# Refining a minibinder against a DUF371 domain-containing protein

The target is the DUF371 domain-containing protein from Candidatus Marsarchaeota.

Target sequence: MRIISFTGRGHKNILALHDTTIEFTREKRLTKRGDCIILVDCTMAAKDIPEDFKRLMRDDHATLIFEIRVDHLFDTIIAHGSKNLTLEDPVSMVIRKSGYISPRTVAIYANKSARDLDRKLIGELQKEKRASVTIKLITAIQDHI

Starting binder sequence: NEPDEAGAGSPEAILRHQAKPIEYLAQNLEEQEKLGDPSKAEEIRVLRAVLQQDKSDYAAKLREVQQ

Backbone model:
């Protein structure tokens, strides 16, 4: 099992109302049009994910566990990898409920979108607090044998 | 493709977007149970709890749509 983490910051314009995606971005600016964006000023985008972690994510049988945490509040998203993930975008990460893959896509068939996230957590993010994201990866591949 | 925006917000689209993650998680948990890796036991326990909650949420949404 592998674990990586990064940080980002909330923003007063976060809506978290998108029905099918969650986005984390390295950009610092956010307008209310970006209704999937949950964190700005992130320390990692899809391209920045360590290569050994990317190889494990490129697996149709990989399960990804995302935890977004602000202070003592958190929410958890379960999603999946794919052999077709490119993980090349230098700006963003996108978690999708669908199976659609672009260079920003880091996970598919997620059980939550931005709209599904805990509203108390979103309220704290609207106060521009710093947050952490932890990604745990579980795979059927025997990566240490 | 971008099929997840077609008919967005319809009851049928919402149910489809809930069903696929349940299907994938259930298949992956079955596979992990066959492997029996003790180093993953806590995570597998958490994922089972998530699967049951997600199934319950799907059933509630289905009942809501059928009324």

Structures and outcomes alike are computed here, not measured, so experiments could give a different picture of binding.

## H17S/Y24F/Q32T

The first variant changes three residues along the binder's helix 1. In the starting design, H17 packs against the target's K97, and Y24 lies against the target's H80 and Y109. Q32 packs on the target's I138 and hydrogen-bonds to the backbone of T139. The substitutions shorten H17 to serine, remove the hydroxyl from Y24, and replace Q32 with the smaller threonine.

This variant is expected to be a much weaker binder than the starting design, which stays the incumbent. The model finds no placement it trusts for the variant, so there are no new contacts to compare. With three changes made together, the loss cannot be assigned to any one of them.

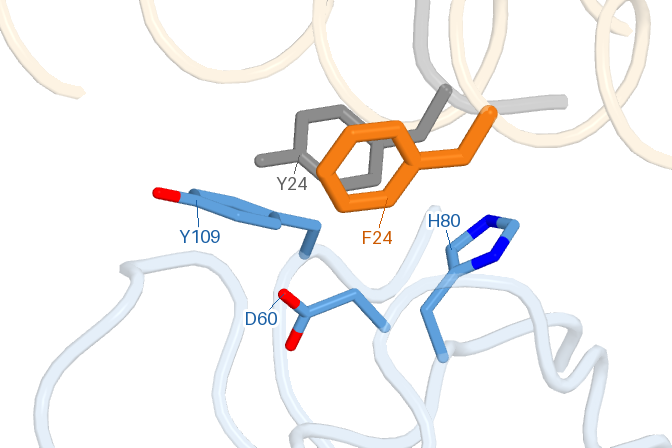
Y24F, with the old side chain in gray, the new one in orange, and the target's D60, H80 and Y109 in blue. In every panel, a dashed line is a polar contact in that particular model; some don't hold up in repeat predictions, and the text doesn't count them.

## Y24L

Here Y24 changes alone. The tyrosine, in the middle of helix 1, packs on the target's H80 and Y109. Leucine is also bulky and largely nonpolar, but it has neither the aromatic ring nor the hydroxyl.

A predicted gain follows, and Y24L is carried forward in the new incumbent. L24 packs on the same two target residues, H80 and Y109. The listed contacts therefore do not explain the improvement; they show only that a ring is not needed to cover this pair.

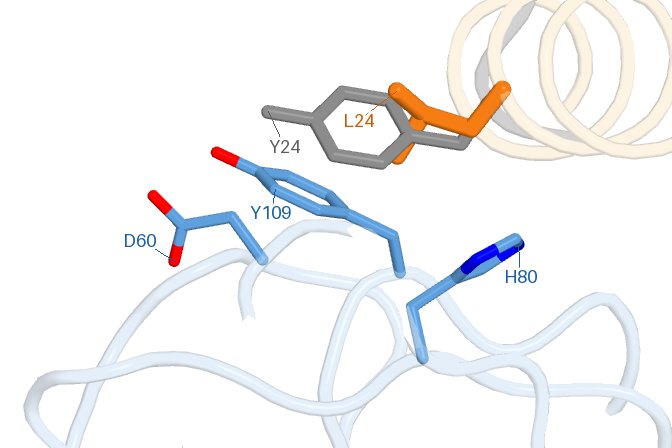
Y24L beside the target's D60, H80 and Y109.

## E2D/V46I/V50A

This variant joins one loop substitution to two in helix 2. Near the binder's N-terminus, E2 forms a salt bridge with the target's R96. V46 has no steady contact with the target, while V50 packs on the target's I78. Aspartate keeps the negative charge on a shorter side chain, isoleucine is slightly larger than valine, and alanine is smaller.

The trio is expected to be a stronger binder than the incumbent, and all three substitutions are kept. D2 retains the salt bridge with R96 and also packs on the target's Y100. Next to it, D4 gains backbone hydrogen bonds to the target's H18 and T20 and packs on T20. I46 makes only slight contact with I65, T76 and I78, and A50 still packs on I78. L35, however, loses its packing on A140. The new loop contacts may contribute to the gain, but the three effects were not separated.

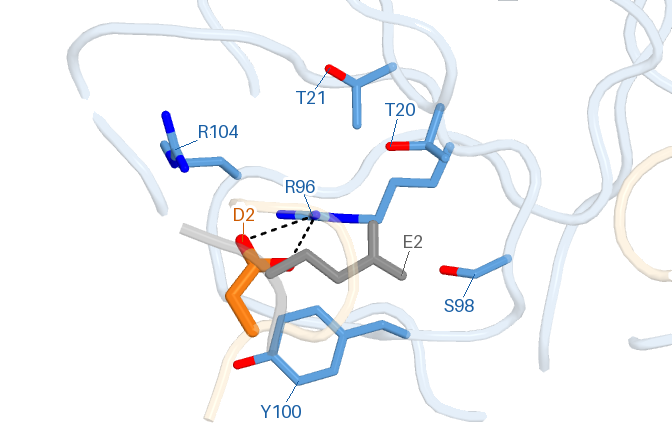
E2D near the target's T20, T21, R96, S98, Y100 and R104.

## Q32N

Q32 sits in the second half of helix 1, packing on the target's I138 and hydrogen-bonding to the backbone of T139. Asparagine carries the same amide group on a side chain one carbon shorter.

The variant shows a large predicted loss, and Q32 stays. N32 packs on the target's A140 instead, giving up both the hydrogen bond to T139 and the packing on I138. The likely reason is length: the right chemical group appears to fall short. New hydrogen bonds elsewhere, from D4 to T20 and from N28 to the backbone of H61, do not make up for it.

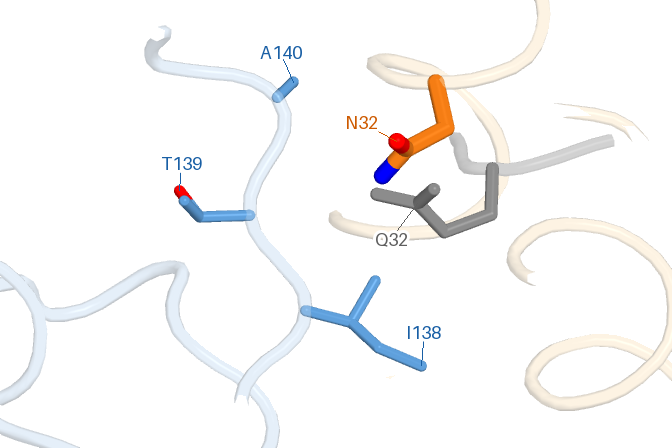
Q32N with the target's I138, T139 and A140.

## P3E

P3 lies in the N-terminal loop, where it packs on the target's Y100. Glutamate replaces this compact, nonpolar residue with a longer, charged one.

The result is a predicted loss, so the incumbent keeps P3. E3 makes only marginal contact with the target's R104, despite the opposite charges. D2 also stops packing on Y100, and D4 loses its backbone hydrogen bonds to H18 and T20. The uncovering of Y100 and the loosened loop probably outweigh the packing that L35 regains on A140.

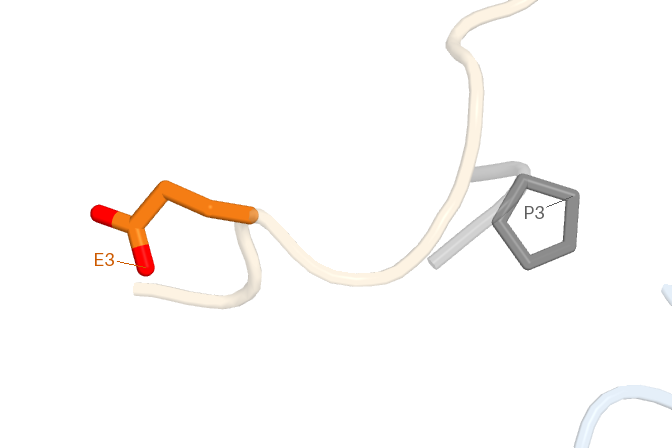
P3E, with the old binder laid onto the new pose; no target residue is close enough to be drawn.

## N28Y

N28 is midway along helix 1 and hydrogen-bonds to the target's T63 and H80. Tyrosine keeps a polar group, but places it at the end of a large aromatic ring.

A much weaker binder is expected, and N28 remains. The model cannot place this variant with confidence, so no replacement contacts can be described. One plausible reading is size: a bulky ring may not fit where a small amide did.

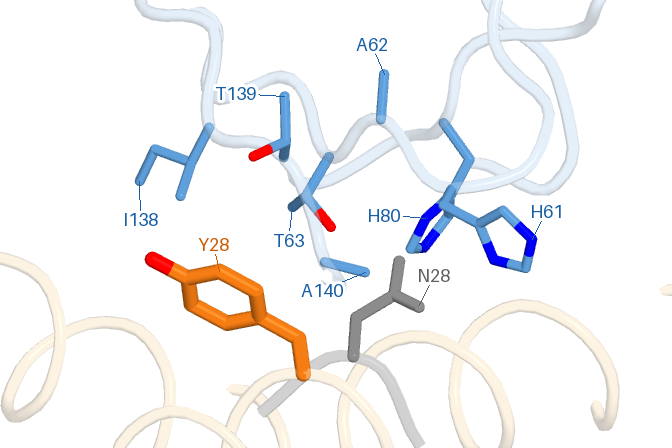
N28Y with the target's H61, A62, T63, H80, I138, T139 and A140.

## K20I

K20, in the first half of helix 1, packs on the target's Y109. Isoleucine removes the positive charge and leaves a shorter, wholly nonpolar side chain.

The variant is expected to be a weaker binder than the incumbent, which is unchanged. I20 still packs on Y109, so the direct contact survives. Elsewhere the changes are mixed: A8 loses a backbone hydrogen bond to the target's D19 and H17 loses its packing on T20, while D4 gains a hydrogen bond to T20 and L35 packs on A140. These contacts do not clearly account for the loss.

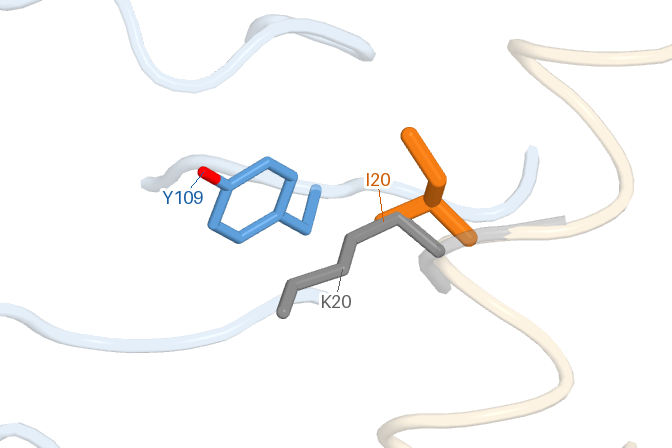
K20I beside the target's Y109.

## L47I

L47 is in helix 2, where it packs on a nonpolar group of target residues, T63, I65 and I78. Isoleucine has the same number of atoms and is just as nonpolar, but it branches closer to the backbone.

Even this modest exchange brings a predicted loss, and leucine stays. I47 packs on I65 alone, no longer covering T63 or I78. Since size and polarity barely change, the difference in shape is the likeliest cause.

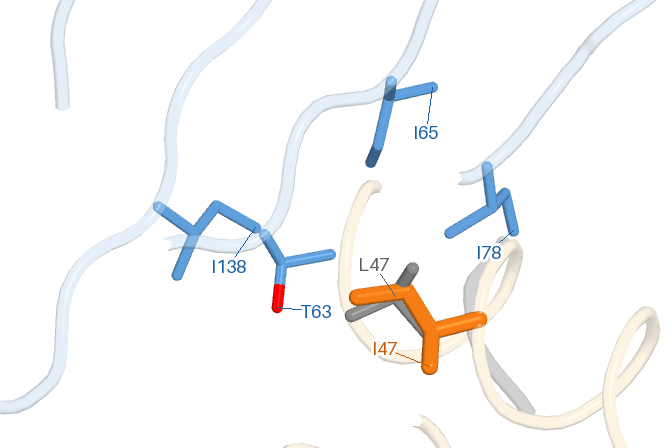
L47I among the target's T63, I65, I78 and I138.

## E43R

E43, near the start of helix 2, packs on the target's M1, I65, K136 and I138 and forms a salt bridge with K136. Arginine reverses the charge at this position.

The predicted loss is large, and E43 is retained. The binder settles into a different pose, in which R43 forms a salt bridge with the target's E67, packs on I145 and hydrogen-bonds to the backbone of I145. It also lies near two like charges, R69 and K136. Replacing attraction to K136 with repulsion probably helps to drive the old arrangement apart.

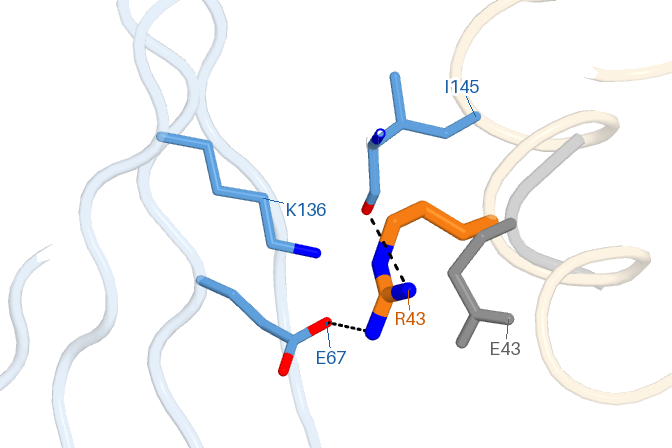
E43R with the target's E67, K136 and I145, the old binder laid onto the new pose.

## E5Q/P21R/L35Y

These three substitutions are spread over the N-terminal loop and helix 1. E5 makes only slight contact with the target's H18. P21 packs on the target's Y109, A110 and N111, and L35 packs on Q142. Glutamine removes a charge, arginine adds one along with considerable length, and tyrosine introduces an aromatic ring.

Together they are expected to make a weaker binder, so none is adopted. Q5 has no steady contact with the target. R21 keeps all three of the proline's contacts and adds a hydrogen bond to the backbone of A110, while Y35 packs on H144. L25 moves its packing from I78 to H80. The extra contacts at R21 evidently do not rescue the variant, but which substitution does the harm remains open.

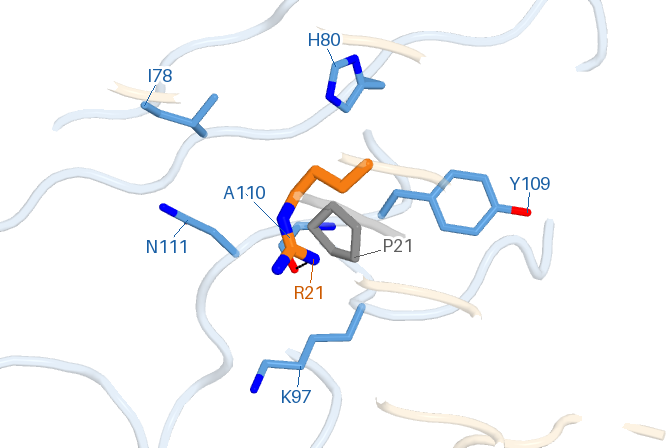
P21R with the target's I78, H80, K97, Y109, A110 and N111.

## P21G

Position 21 now changes alone. P21, in helix 1, packs on the target's Y109, A110 and N111. Glycine has no side chain, so it offers almost nothing to pack with.

This is a predicted gain, and P21G joins the incumbent. The packing disappears, but G21 forms a backbone hydrogen bond to the target's H80. Around it, I14 packs on T20 and N28 hydrogen-bonds to the backbone of H61. D4 exchanges its backbone hydrogen bond to T20 for one from its side chain, and A8 loses its bond to D19. The backbone bond to H80 may be worth more than the packing it replaces.

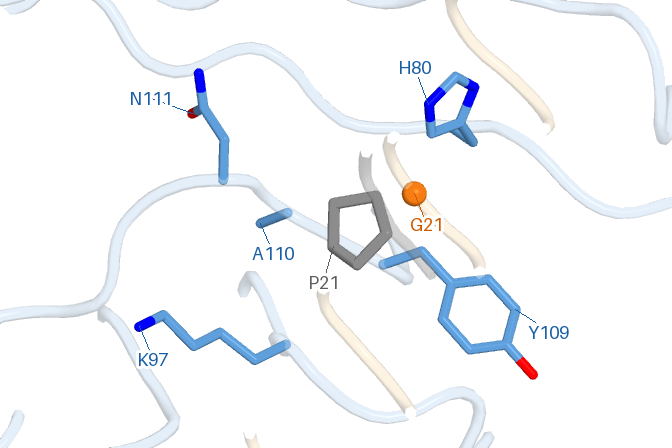
P21G with the target's H80, K97, Y109, A110 and N111.

## P3I

The loop residue P3 again packs on the target's Y100. Isoleucine is nonpolar too, but larger and more flexible than proline.

No real change in binding is predicted, and the incumbent keeps proline. I3 has no steady contact with the target, yet E5 now packs on Y100. D4 loses its backbone hydrogen bond to H18 and its packing on T21. That Y100 remains covered, though by a neighbor, may explain why this variant holds level.

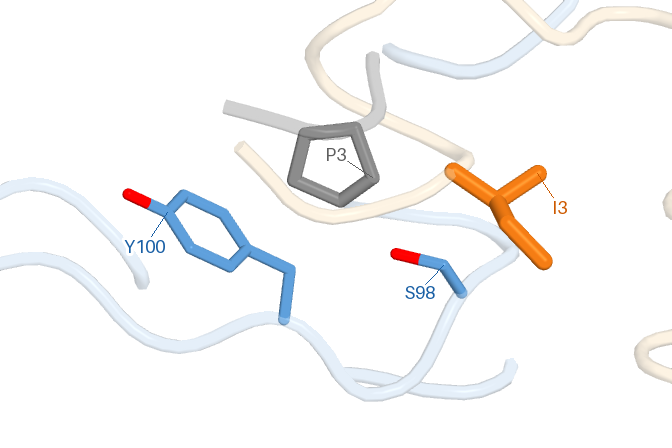
P3I near the target's S98 and Y100.

## H17E

H17, in the first half of helix 1, packs on the target's K97, S98 and Y109. Glutamate brings a negative charge close to the positively charged K97, a pairing that looks attractive on paper.

The variant is nevertheless expected to be a much weaker binder, and H17 stays. The pose shifts, leaving E17 packed on Y109 only, without K97 or S98. K20 loses its packing on Y109 and L24 its packing on H80. Opposite charge is evidently not enough here, and the loss most likely reflects the disrupted packing along the helix.

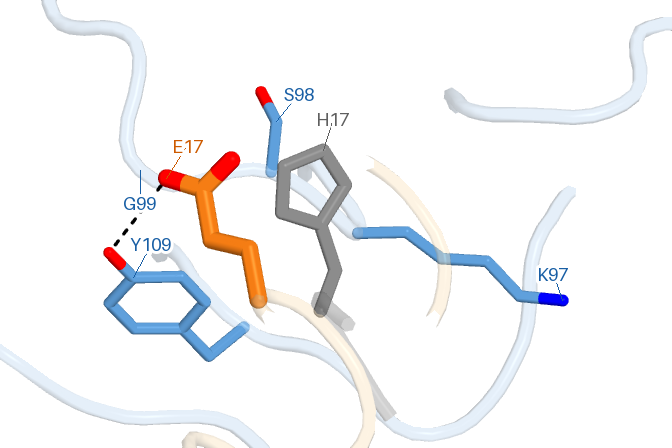
H17E with the target's K97, S98, G99 and Y109.

## G21D/L24P/E31Q

All three substitutions fall in helix 1. G21 makes the backbone hydrogen bond to the target's H80, L24 packs on H80 and Y109, and E31 lightly touches H61 and A140. Aspartate adds a charged side chain, proline replaces a leucine within the helix, and glutamine neutralizes E31.

A large predicted loss results, and the incumbent stands. No trustworthy placement emerges for the variant. Proline is a poor fit inside most helices, so L24P is a reasonable suspect, but the combination does not isolate it.

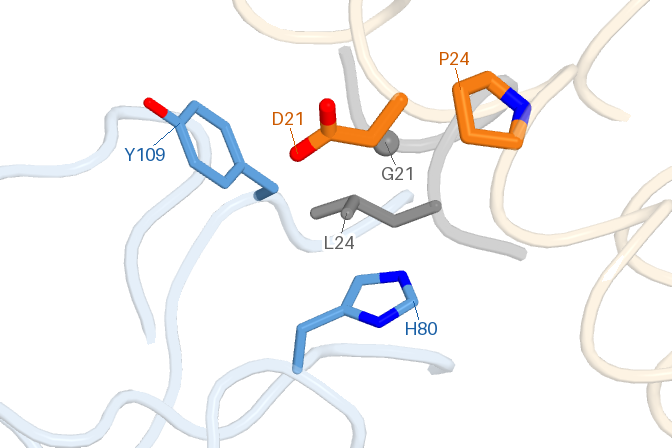
G21D and L24P with the target's H80 and Y109, the variant laid onto the earlier design's pose.

## H17N

Position 17 changes once more, from a histidine packed on the target's K97, S98 and Y109 to asparagine, which is smaller, polar and uncharged.

The two designs are predicted to bind about equally well, and histidine is kept. N17 packs on the same three target residues. Preserved contact fits the unchanged outcome, and suggests that the imidazole ring is not essential.

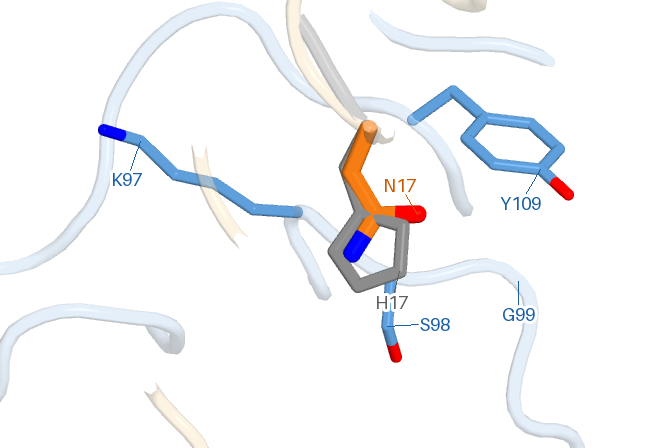
H17N with the target's K97, S98, G99 and Y109.

## P3R/L24G/L25M

This variant combines a loop substitution with two neighboring ones in helix 1. P3 packs on the target's Y100, L24 on H80 and Y109, and L25 on I78. Arginine adds length and charge, glycine strips away the leucine side chain, and methionine stays nonpolar but is more flexible.

It is expected to be a far weaker binder, and all three original residues remain. Again the model reaches no confident placement. Losing the L24 side chain would remove its packing on H80 and Y109, a possible cause, but the other two changes cannot be excluded.

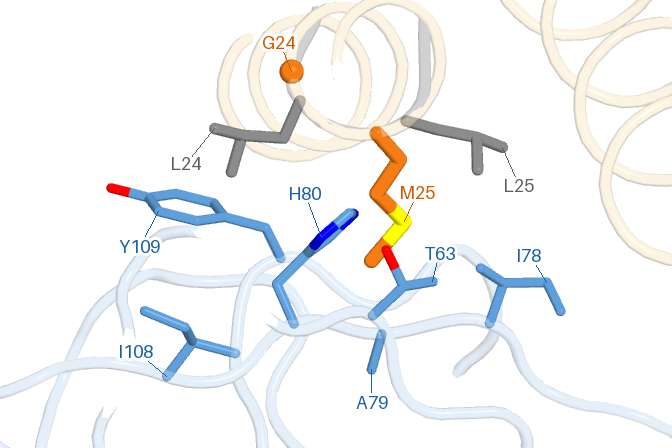
L24G and L25M with the target's T63, I78, A79, H80, I108 and Y109, the variant laid onto the earlier design's pose.

## K40N

K40 lies in the loop between the two helices and hydrogen-bonds to the backbone of the target's T139. Asparagine is shorter and uncharged.

Predicted binding is essentially unchanged, so lysine stays. N40 loses the hydrogen bond and only grazes the target's M1 and I138. The bond from K40 therefore seems to add little to the prediction.

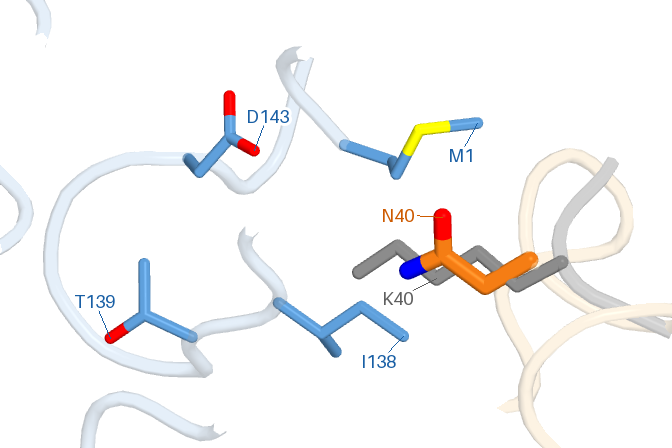
K40N with the target's M1, I138, T139 and D143.

## The best design

The overall best is the starting design with E2D, P21G, Y24L, V46I and V50A. It is predicted to be a far stronger binder than the start.

Final binder sequence: NDPDEAGAGSPEAILRHQAKGIELLAQNLEEQEKLGDPSKAEEIRILRAALQQDKSDYAAKLREVQQ

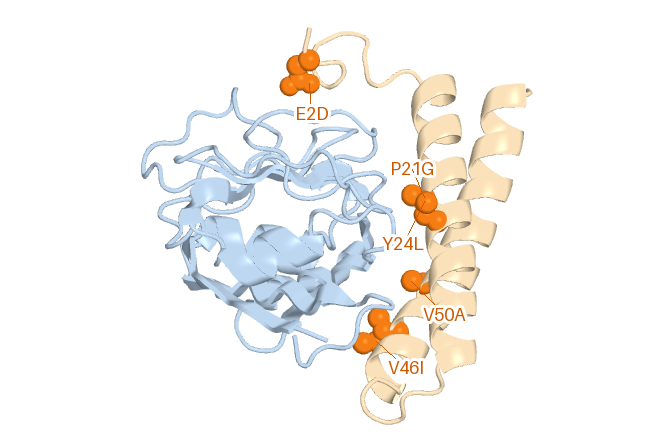
The whole final complex, with the target in pale blue, the binder in pale orange, and the side chains that differ from the start as orange spheres.

## What this target wants from a binder

The predictions favor an acidic N-terminal loop that engages the target's R96 and keeps Y100 covered. D2 and D4 both form salt bridges with R96, although the benefit of E2D was never separated from V46I and V50A. At position 3, proline and isoleucine do equally well, while glutamate is worse.

Along helix 1, the side chains need to suit their places closely. Position 17 accepts histidine or asparagine, but not glutamate, despite the nearby K97. Lysine is preferred to isoleucine at position 20. Position 21 favors glycine, whose backbone bonds to H80, over proline. Leucine at position 24 suits H80 and Y109 better than tyrosine does. N28 and Q32 supply hydrogen bonds that look hard to replace: a large ring at 28 and a shorter amide at 32 are both heavily penalized.

On helix 2, position 43 calls for a negative charge facing K136, and position 47 for leucine, whose shape covers T63, I65 and I78 better than isoleucine's. The loop at position 40 is more forgiving.

What to avoid, then, is reversing the charge at 43, adding bulk at 28, or trusting charge attraction alone at 17. Proline or glycine at 24 also looks risky, though each was tried only alongside other changes. More contacts do not guarantee a better prediction: P21G gives up packing and gains, while K20I keeps its main contact and loses.